# Reading the interface of a minibinder against ribonuclease P protein component 2

The target is ribonuclease P protein component 2 from a Candidatus Bathyarchaeota archaeon, and the starting design is a helical minibinder of 94 residues.

Target: MLSRERRRYIFIRIDCDRAPNERVFRSALLSSFTRLFGEYGASQANIAFIEYNEDMKYAIIRCSHRALPMVRASIVAVTRINGEEAAMHVLLVSGTLKSLRRKMVNILQRGMKGN

Starting design: DEEDEEKELRDRARRARESLFELAPSLLDFAKNSELSADATKYLMEALLKRARRLKRERKALGEDDDDDEDDSEEVREADRKFREIFDIIASRQ

Computed backbone of the complex, before any changes:
Amino acid sequence: MLSRERRRYIFIRIDCDRAPNERVFRSALLSSFTRLFGEYGASQANIAFIEYNEDMKYAIIRCSHRALPMVRASIVAVTRINGEEAAMHVLLVSGTLKSLRRKMVNILQRGMKGN
Amino acid sequence: DEEDEEKELRDRARRARESLFELAPSLLDFAKNSELSADATKYLMEALLKRARRLKRERKALGEDDDDDEDDSEEVREADRKFREIFDIIASRQ
Repeated sequence: MLSRERRRYIFIRIDCDRAPNERVFRSALLSSFTRLFGEYGASQANIAFIEYNEDMKYAIIRCSHRALPMVRASIVAVTRINGEEAAMHVLLVSGTLKSLRRKMVNILQRGMKGN
Repeated sequence: DEEDEEKELRDRARRARESLFELAPSLLDFAKNSELSADATKYLMEALLKRARRLKRERKALGEDDDDDEDDSEEVREADRKFREIFDIIASRQ
């Protein structure tokens, strides 16, 4: 019996003074996941890094829907990046990248209208 | 400049508050349904404490610049209750 595992796309905001580059971001997230759930769990989550914007301090990743709670925990558990205090926030979760990007526009525009 | 810095502080506090409500159902479900090692449990508990301290600092920074009243206090109190509930569940699994 074959079933297709559903995917989840996650929009992540990084609140920090100095934005990490993409390599450091990927390492921080994967290290957090591995510390919580082990290397086997990380391989089963099917985490893909879709987009990273250093200037706007956001990322888009993909994981299996079954791994979503573990990925959320791993994101919240990151409290430091490059030795400096940081916080990562899941702002949106969607089953498709198209829907996620549509919803991201609203969030990014509200940030621009903070005046 | 100062306007950009003030906007960033408001955005950080807003994200911290909103993310707690977005994360709570998933963290509660995870906490109820998973077995973490003692080391993983300690790591997550320490991380949640640091997030709580960060959120408190960010709220305080906004409160000092604004004469906002009790309505914001109730939203903040509810977020604190949710966060404590998650922490208590995770701590009880040690």

All the complexes here are computer models, and every binding outcome is a prediction drawn from them.

Binder helix 1 begins beside the target's R13, D15 and D17, crosses strand residues H89 and L91, and reaches a nonpolar patch formed by target F37, M70, A73 and V76. A loop leads into helix 2, which runs back past target L36, A77 and T79 to E85. Helix 3 makes no steady contact.

Each variant is built on and compared with the reference, the best design up to that point.

## Contacts along the two helices

The first variant combines R12F and L48K. Binder R12 lies against target D15 and C16, hydrogen bonds to the C16 backbone and forms a salt bridge with D17, while binder L48 rests on target V76. Predicted binding is greatly reduced, and no reliable pose emerges. Either substitution could be responsible: phenylalanine cannot pair with an aspartate, and lysine brings charge to a nonpolar contact.

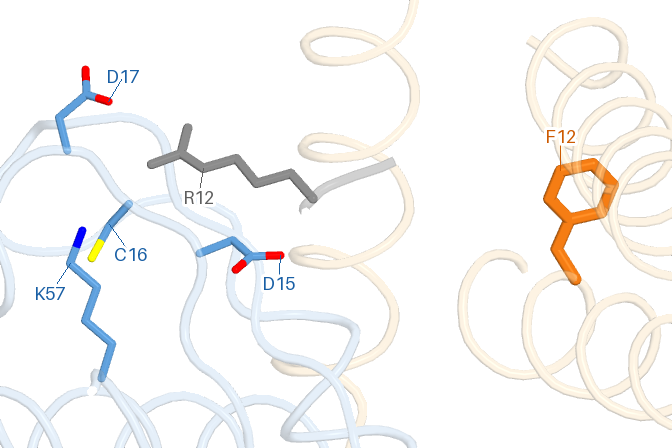
R12F overlaid on the reference pose near target D15, C16, D17 and K57, with the old side chain gray, the new one orange and target residues blue. Throughout, dashed lines are the polar contacts of just the one model drawn; some don't hold up in repeat predictions, and the text doesn't count them.

Next come L36Q and A47G. The binder's loop residue L36 touches target F37, and its A47 touches target A77. This variant is a far poorer predicted binder, with no dependable placement on the target. Both substitutions plausibly weaken nonpolar packing, and glycine may also loosen helix 2.

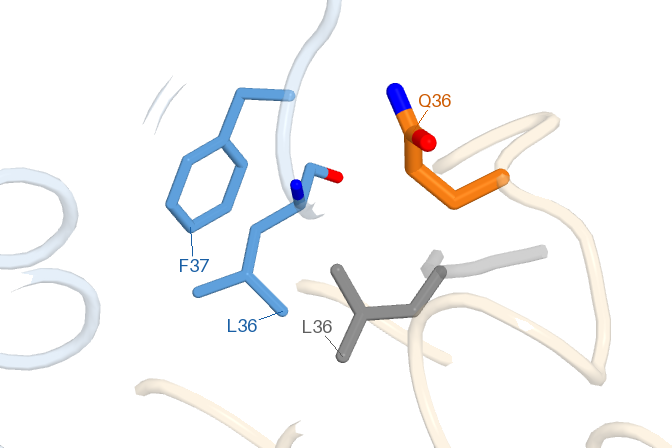
Binder substitution L36Q beside the target's L36 and F37.

A47E, R51G and R54A all fall on helix 2, where A47 meets target A77. Binder R51 hydrogen bonds to target H89 and the backbones of V76 and M88, while R54 bonds to the D15 backbone, lies on A87 and pairs with E85. The variant underperforms badly in silico, leaving its pose uncertain. A glutamate crowded against A77 or a glycine within the helix could explain this, so it does not establish that either arginine is needed.

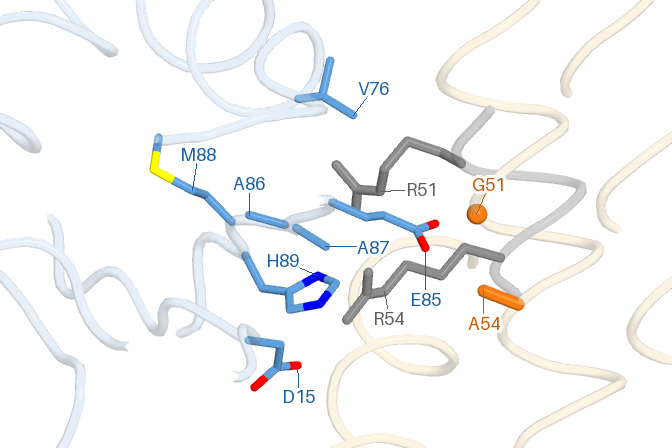
R51G and R54A overlaid on the reference pose near target D15, V76, E85, A87, M88 and H89.

## The surface around target H89, V76 and A77

Another variant carries A16T, S19T and R54I. Binder A16 grazes target H89, S19 hydrogen bonds to it, and R54 reaches target D15, E85 and A87. Predicted binding is improved, and all three substitutions enter the reference.

T16 still only grazes H89. T19 keeps the hydrogen bond and now touches V76, and I54 lies against E85 without the arginine's polar bonds. Binder R15 also gains a backbone hydrogen bond with H89, while binder K50 comes near the like charge of target R80. Threonine may suit position 19 because it offers a hydroxyl to the histidine and a methyl group to the valine, although the credit cannot be divided among the substitutions.

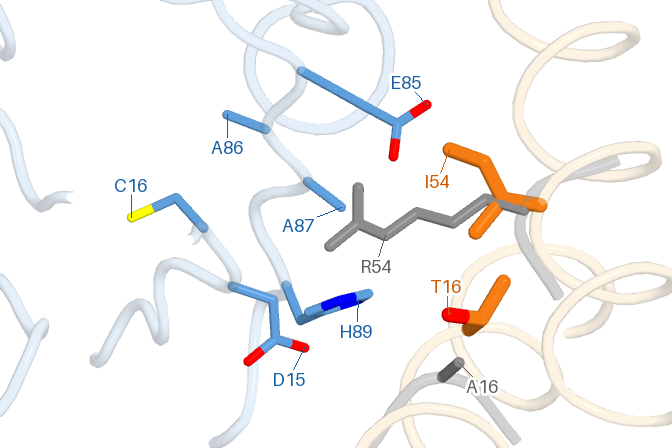
R54I and A16T with target D15, C16, E85, A87 and H89.

T16I is then paired with Y43S. Binder T16 has only its light contact with target H89, whereas Y43 hydrogen bonds to target S32 and lies across R35, L36 and A77. The result is expected to be a much weaker binder, and it has no well-defined pose. Serine cannot fill the space of an aromatic ring, which makes Y43S the likelier cause, though the bulkier I16 may contribute.

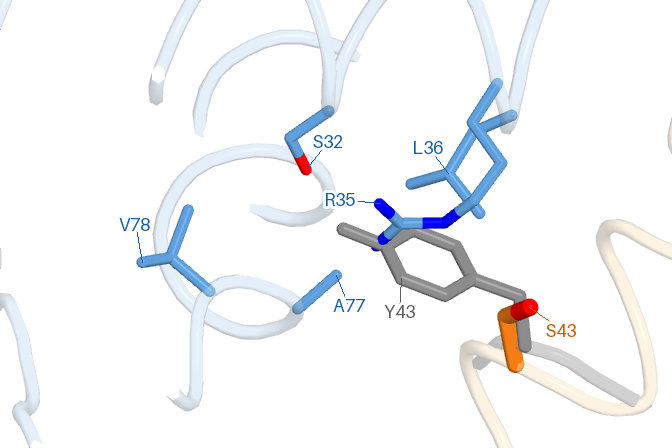
Y43S among target S32, R35, L36 and A77.

Now consider E2R with R51L. Binder E2 has no lasting target contact, while R51 lies on target V76 and A87 and hydrogen bonds to H89 and the V76 and M88 backbones. The pair is expected to enhance affinity, and both substitutions are carried forward.

R2 also makes no steady contact, and L51 merely brushes V76 and A87. Binder K50 gains a hydrogen bond to the backbone of target T79. These contacts do not readily explain the gain. Leucine favors helices and may avoid the cost of partly burying a charge, but an indirect effect of E2R remains possible.

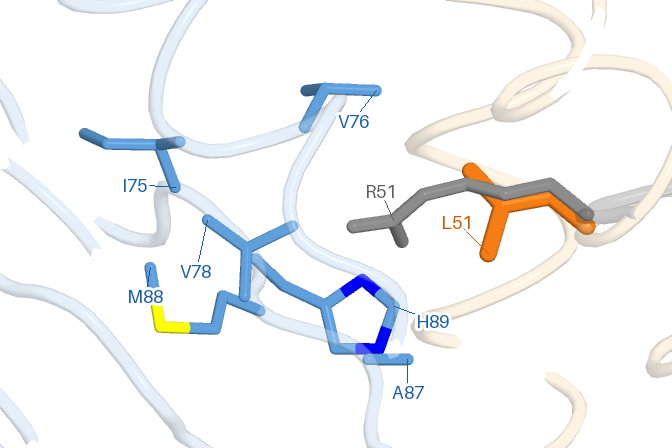
R51L near target V76, A87, M88 and H89.

## The binder's loop, Y43 and the start of helix 1

The next variant joins L36V to Y43E. Binder L36 contacts target F37. Y43 covers target S32, R35, L36 and A77, with hydrogen bonds to S32 and now also the A77 backbone. Predicted binding falls sharply, and the binder cannot be placed with confidence. Valine has less reach than leucine, and glutamate puts a charge where a ring covered largely nonpolar surface, so both are suspects.

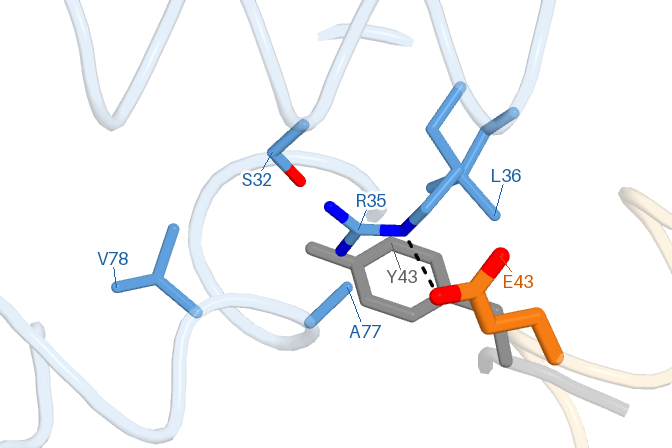
Y43E with target S32, R35, L36 and A77.

E8S and R15L are combined with L36V, which again alters the contact with target F37. Binder E8 forms a salt bridge with target R13. Binder R15 pairs with target D15, lies across R13, H89 and L91, and has the backbone hydrogen bond with H89. This is a much poorer predicted binder, without a settled pose. The target presents opposite charges side by side at R13 and D15, and removing the partner of each probably costs more than it relieves in like-charge repulsion.

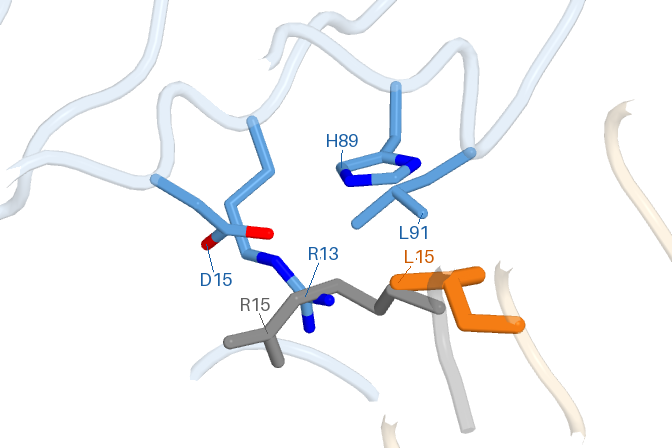
R15L near target R13, D15, H89 and L91.

L36V and Y43E return with D88A. The first two replace the binder residues touching target F37 and the S32 patch, while D88 sits on helix 3 with no steady contact. The variant strongly underperforms in silico and yields no trustworthy pose. A change on helix 3 apparently cannot offset the other two.

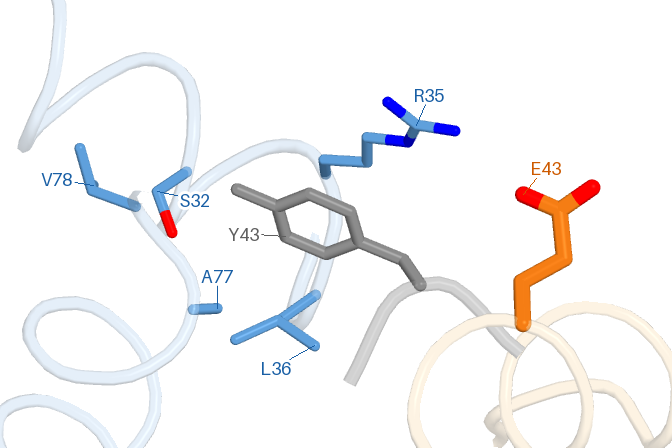
Y43E overlaid on the reference pose beside target S32, R35, L36 and A77.

E8S with Y43E leaves the binder's loop intact, replacing the partner of target R13 and the ring over target L36 and A77. This pair is expected to reduce affinity greatly, and the pose is unresolved. L36V is therefore not required for such a loss. Glutamate might seem a natural partner for nearby target R35, but nothing here suggests that it makes up for the ring.

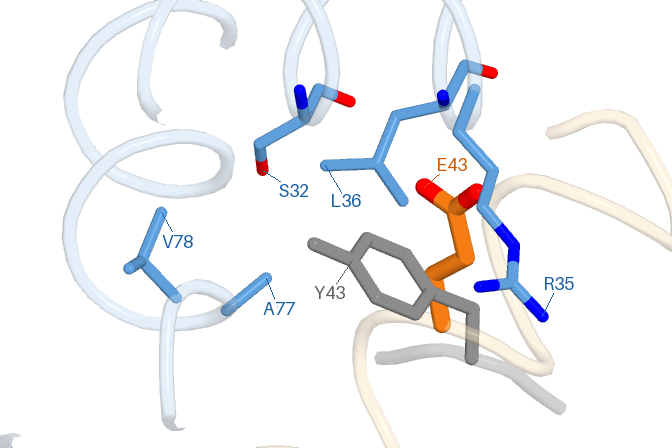
Target S32, R35, L36 and A77 around Y43E, shown on the reference pose.

E8S, L36V and Y43E together alter the contacts with target R13, F37 and the S32 patch. Predicted binding is again far below the reference, with no convincing pose. That agrees with the two pairs already tried, but does not separate the cost of each substitution.

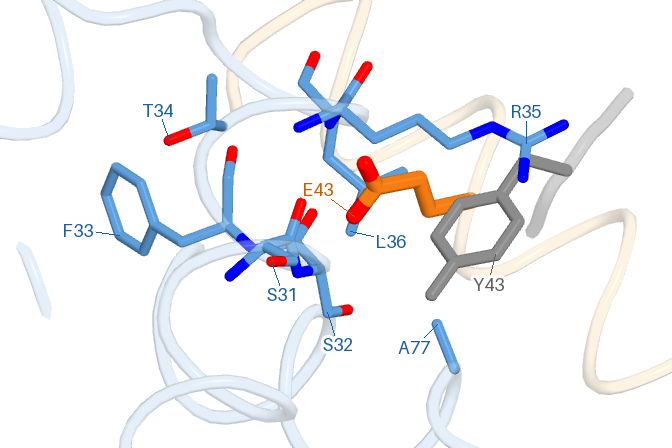
Y43E placed on the reference pose beside target S31 through L36, and A77.

R15L is next paired with R84K. Binder R15 spans target R13, D15, H89 and L91, while R84 on helix 3 has no steady contact. The variant is expected to be a far weaker binder.

Here the modeled binder shifts, and L15 touches only L91. Binder R12 loses its salt bridge with target D17 and approaches the positive R13, and T19 loses its bond to H89. New contacts, from binder E22 to target R72 and binder L23 to target A73, do not compensate. Since K84 is a conservative change that also stays off the target, the likely lesson is that R15 holds helix 1 in register.

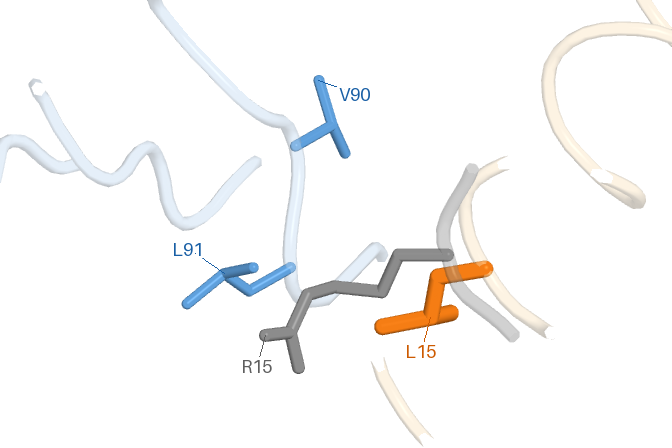
R15L near target V90 and L91, with the old binder overlaid on the new pose.

A further variant combines R15L, S34G and Y43E. Binder S34 is a loop residue without a steady target contact, while R15 and Y43 sit on the target's H89 and S32 patches respectively. Predicted binding is severely reduced, and no reliable pose is found. Disturbing both patches is probably enough, so little can be concluded about the glycine.

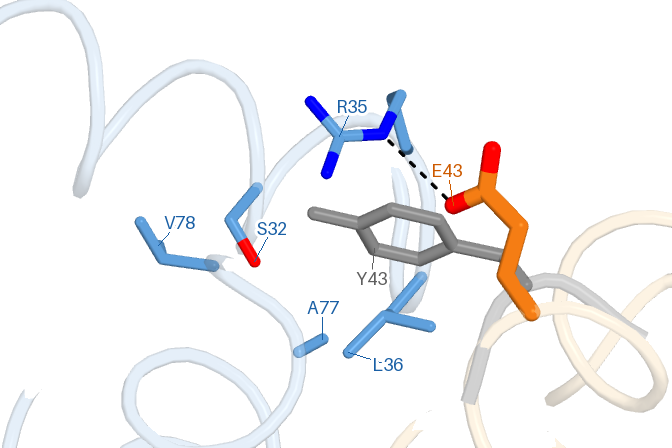
Y43E beside target S32, R35, L36 and A77.

## The acidic rim and the end of helix 2

R12H comes with K50I. Binder R12 lies on target D15 and pairs with D17. Binder K50, near target R80, lies along T79 and E85 and hydrogen bonds to the T79 backbone. The variant is a far poorer predicted binder whose placement is uncertain. Histidine is shorter than arginine and mostly neutral, and isoleucine has no side-chain donor, so either polar link may be the important loss.

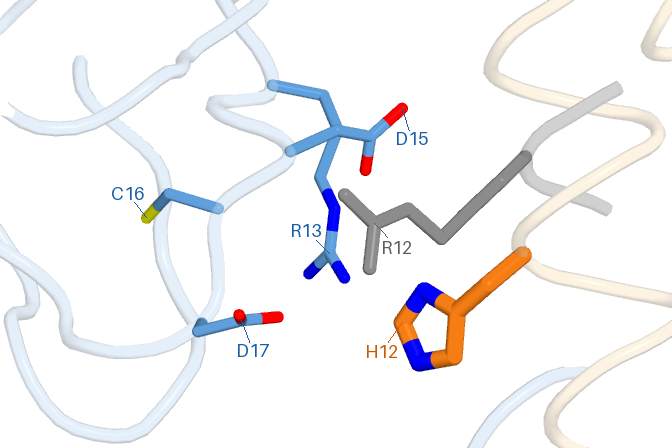
R12H overlaid on the reference pose near target R13, D15, C16 and D17.

L51N and I54Q change the binder leucine that brushes target V76 and A87 and the isoleucine resting on target E85. Together they are expected to reduce affinity substantially.

N51 only skims V76, T79 and A87, and Q54 makes no steady contact. Binder R12 loses its salt bridge with target D17, and binder L27 leaves target R72 and A73, although binder E22 and L23 pick up those two residues. Nonpolar side chains at 51 and 54 may help seat the helices, and asparagine is also a poor helix former.

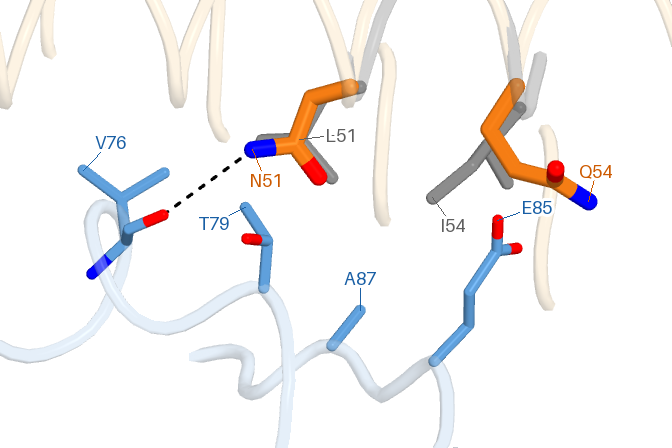
L51N and I54Q with target V76, T79, E85 and A87.

E8N, R12D and A47N replace the binder residues that meet target R13, D17 and A77 respectively. The variant underperforms by a wide margin in silico, with no credible pose. Aspartate at 12 would face two target aspartates, N8 cannot form a salt bridge, and N47 may crowd A77. Any of these could contribute.

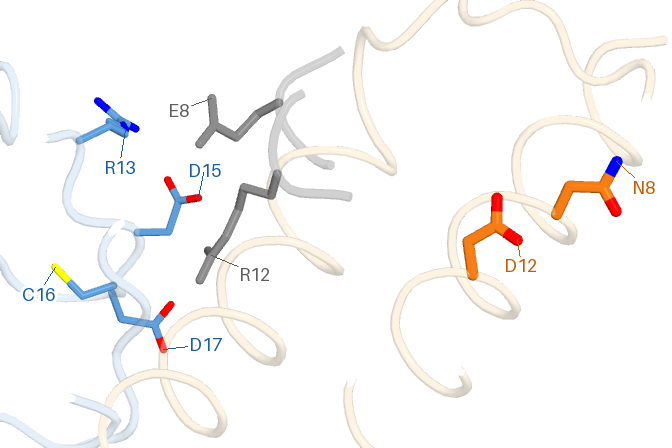
R12D and E8N overlaid on the reference pose near target R13, D15, C16 and D17.

L55F on helix 2 is paired with I89E on helix 3, and neither original residue has a steady target contact. Predicted binding is essentially unchanged, so the reference is kept. Neither new side chain engages the target, which probably explains the tolerance.

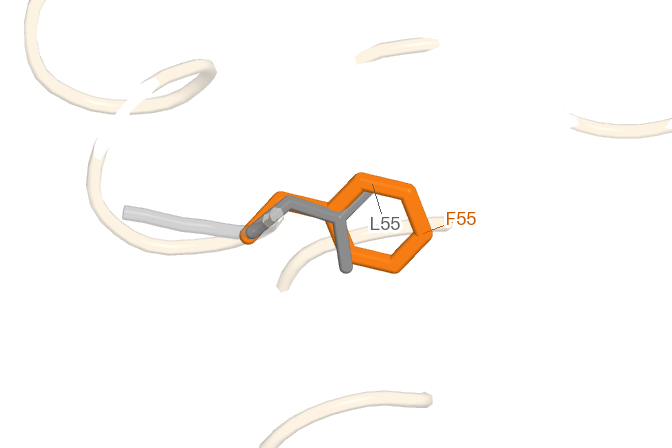
L55F, with no target residue close enough to be drawn.

## What the target asks of a binder

The best design carries E2R, A16T, S19T, R51L and R54I. It is a far better predicted binder than the starting design, and its interface is modeled with confidence.

Final design: DREDEEKELRDRARRTRETLFELAPSLLDFAKNSELSADATKYLMEALLKLARILKRERKALGEDDDDDEDDSEEVREADRKFREIFDIIASRQ

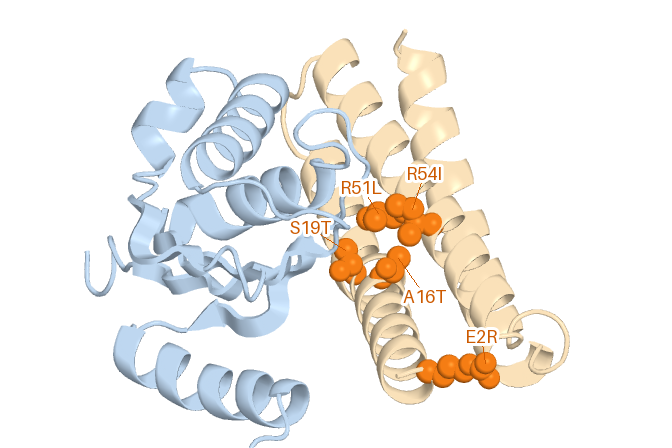
The final complex, with the target pale blue, the binder pale orange and side chains that differ from the start as orange spheres.

On helix 1, the predictions favor charges that complement the target's: binder E8 for target R13, R12 for D17, and especially R15 for D15 and the strand surface at H89 and L91. Threonine at 19 suits the boundary between target H89 and V76.

Farther along, they favor nonpolar cover, with binder L36 on target F37, a small A47 against target A77, and the Y43 ring across target S32, R35, L36 and A77. Binder L23, L27, F30 and A40 complete this surface but were never varied. Toward the end of helix 2, the preferred design has nonpolar residues at 51 and 54, with K50 reaching target T79 and R57 pairing with target E85.

The predictions argue against removing or reversing the interface charges on helix 1, replacing Y43 with a small or acidic residue, shortening binder L36 or making it polar, and putting glycine or polar residues at 47. Because every variant changes several positions, these preferences are inferences from combinations, best supported where the same position recurs with different partners.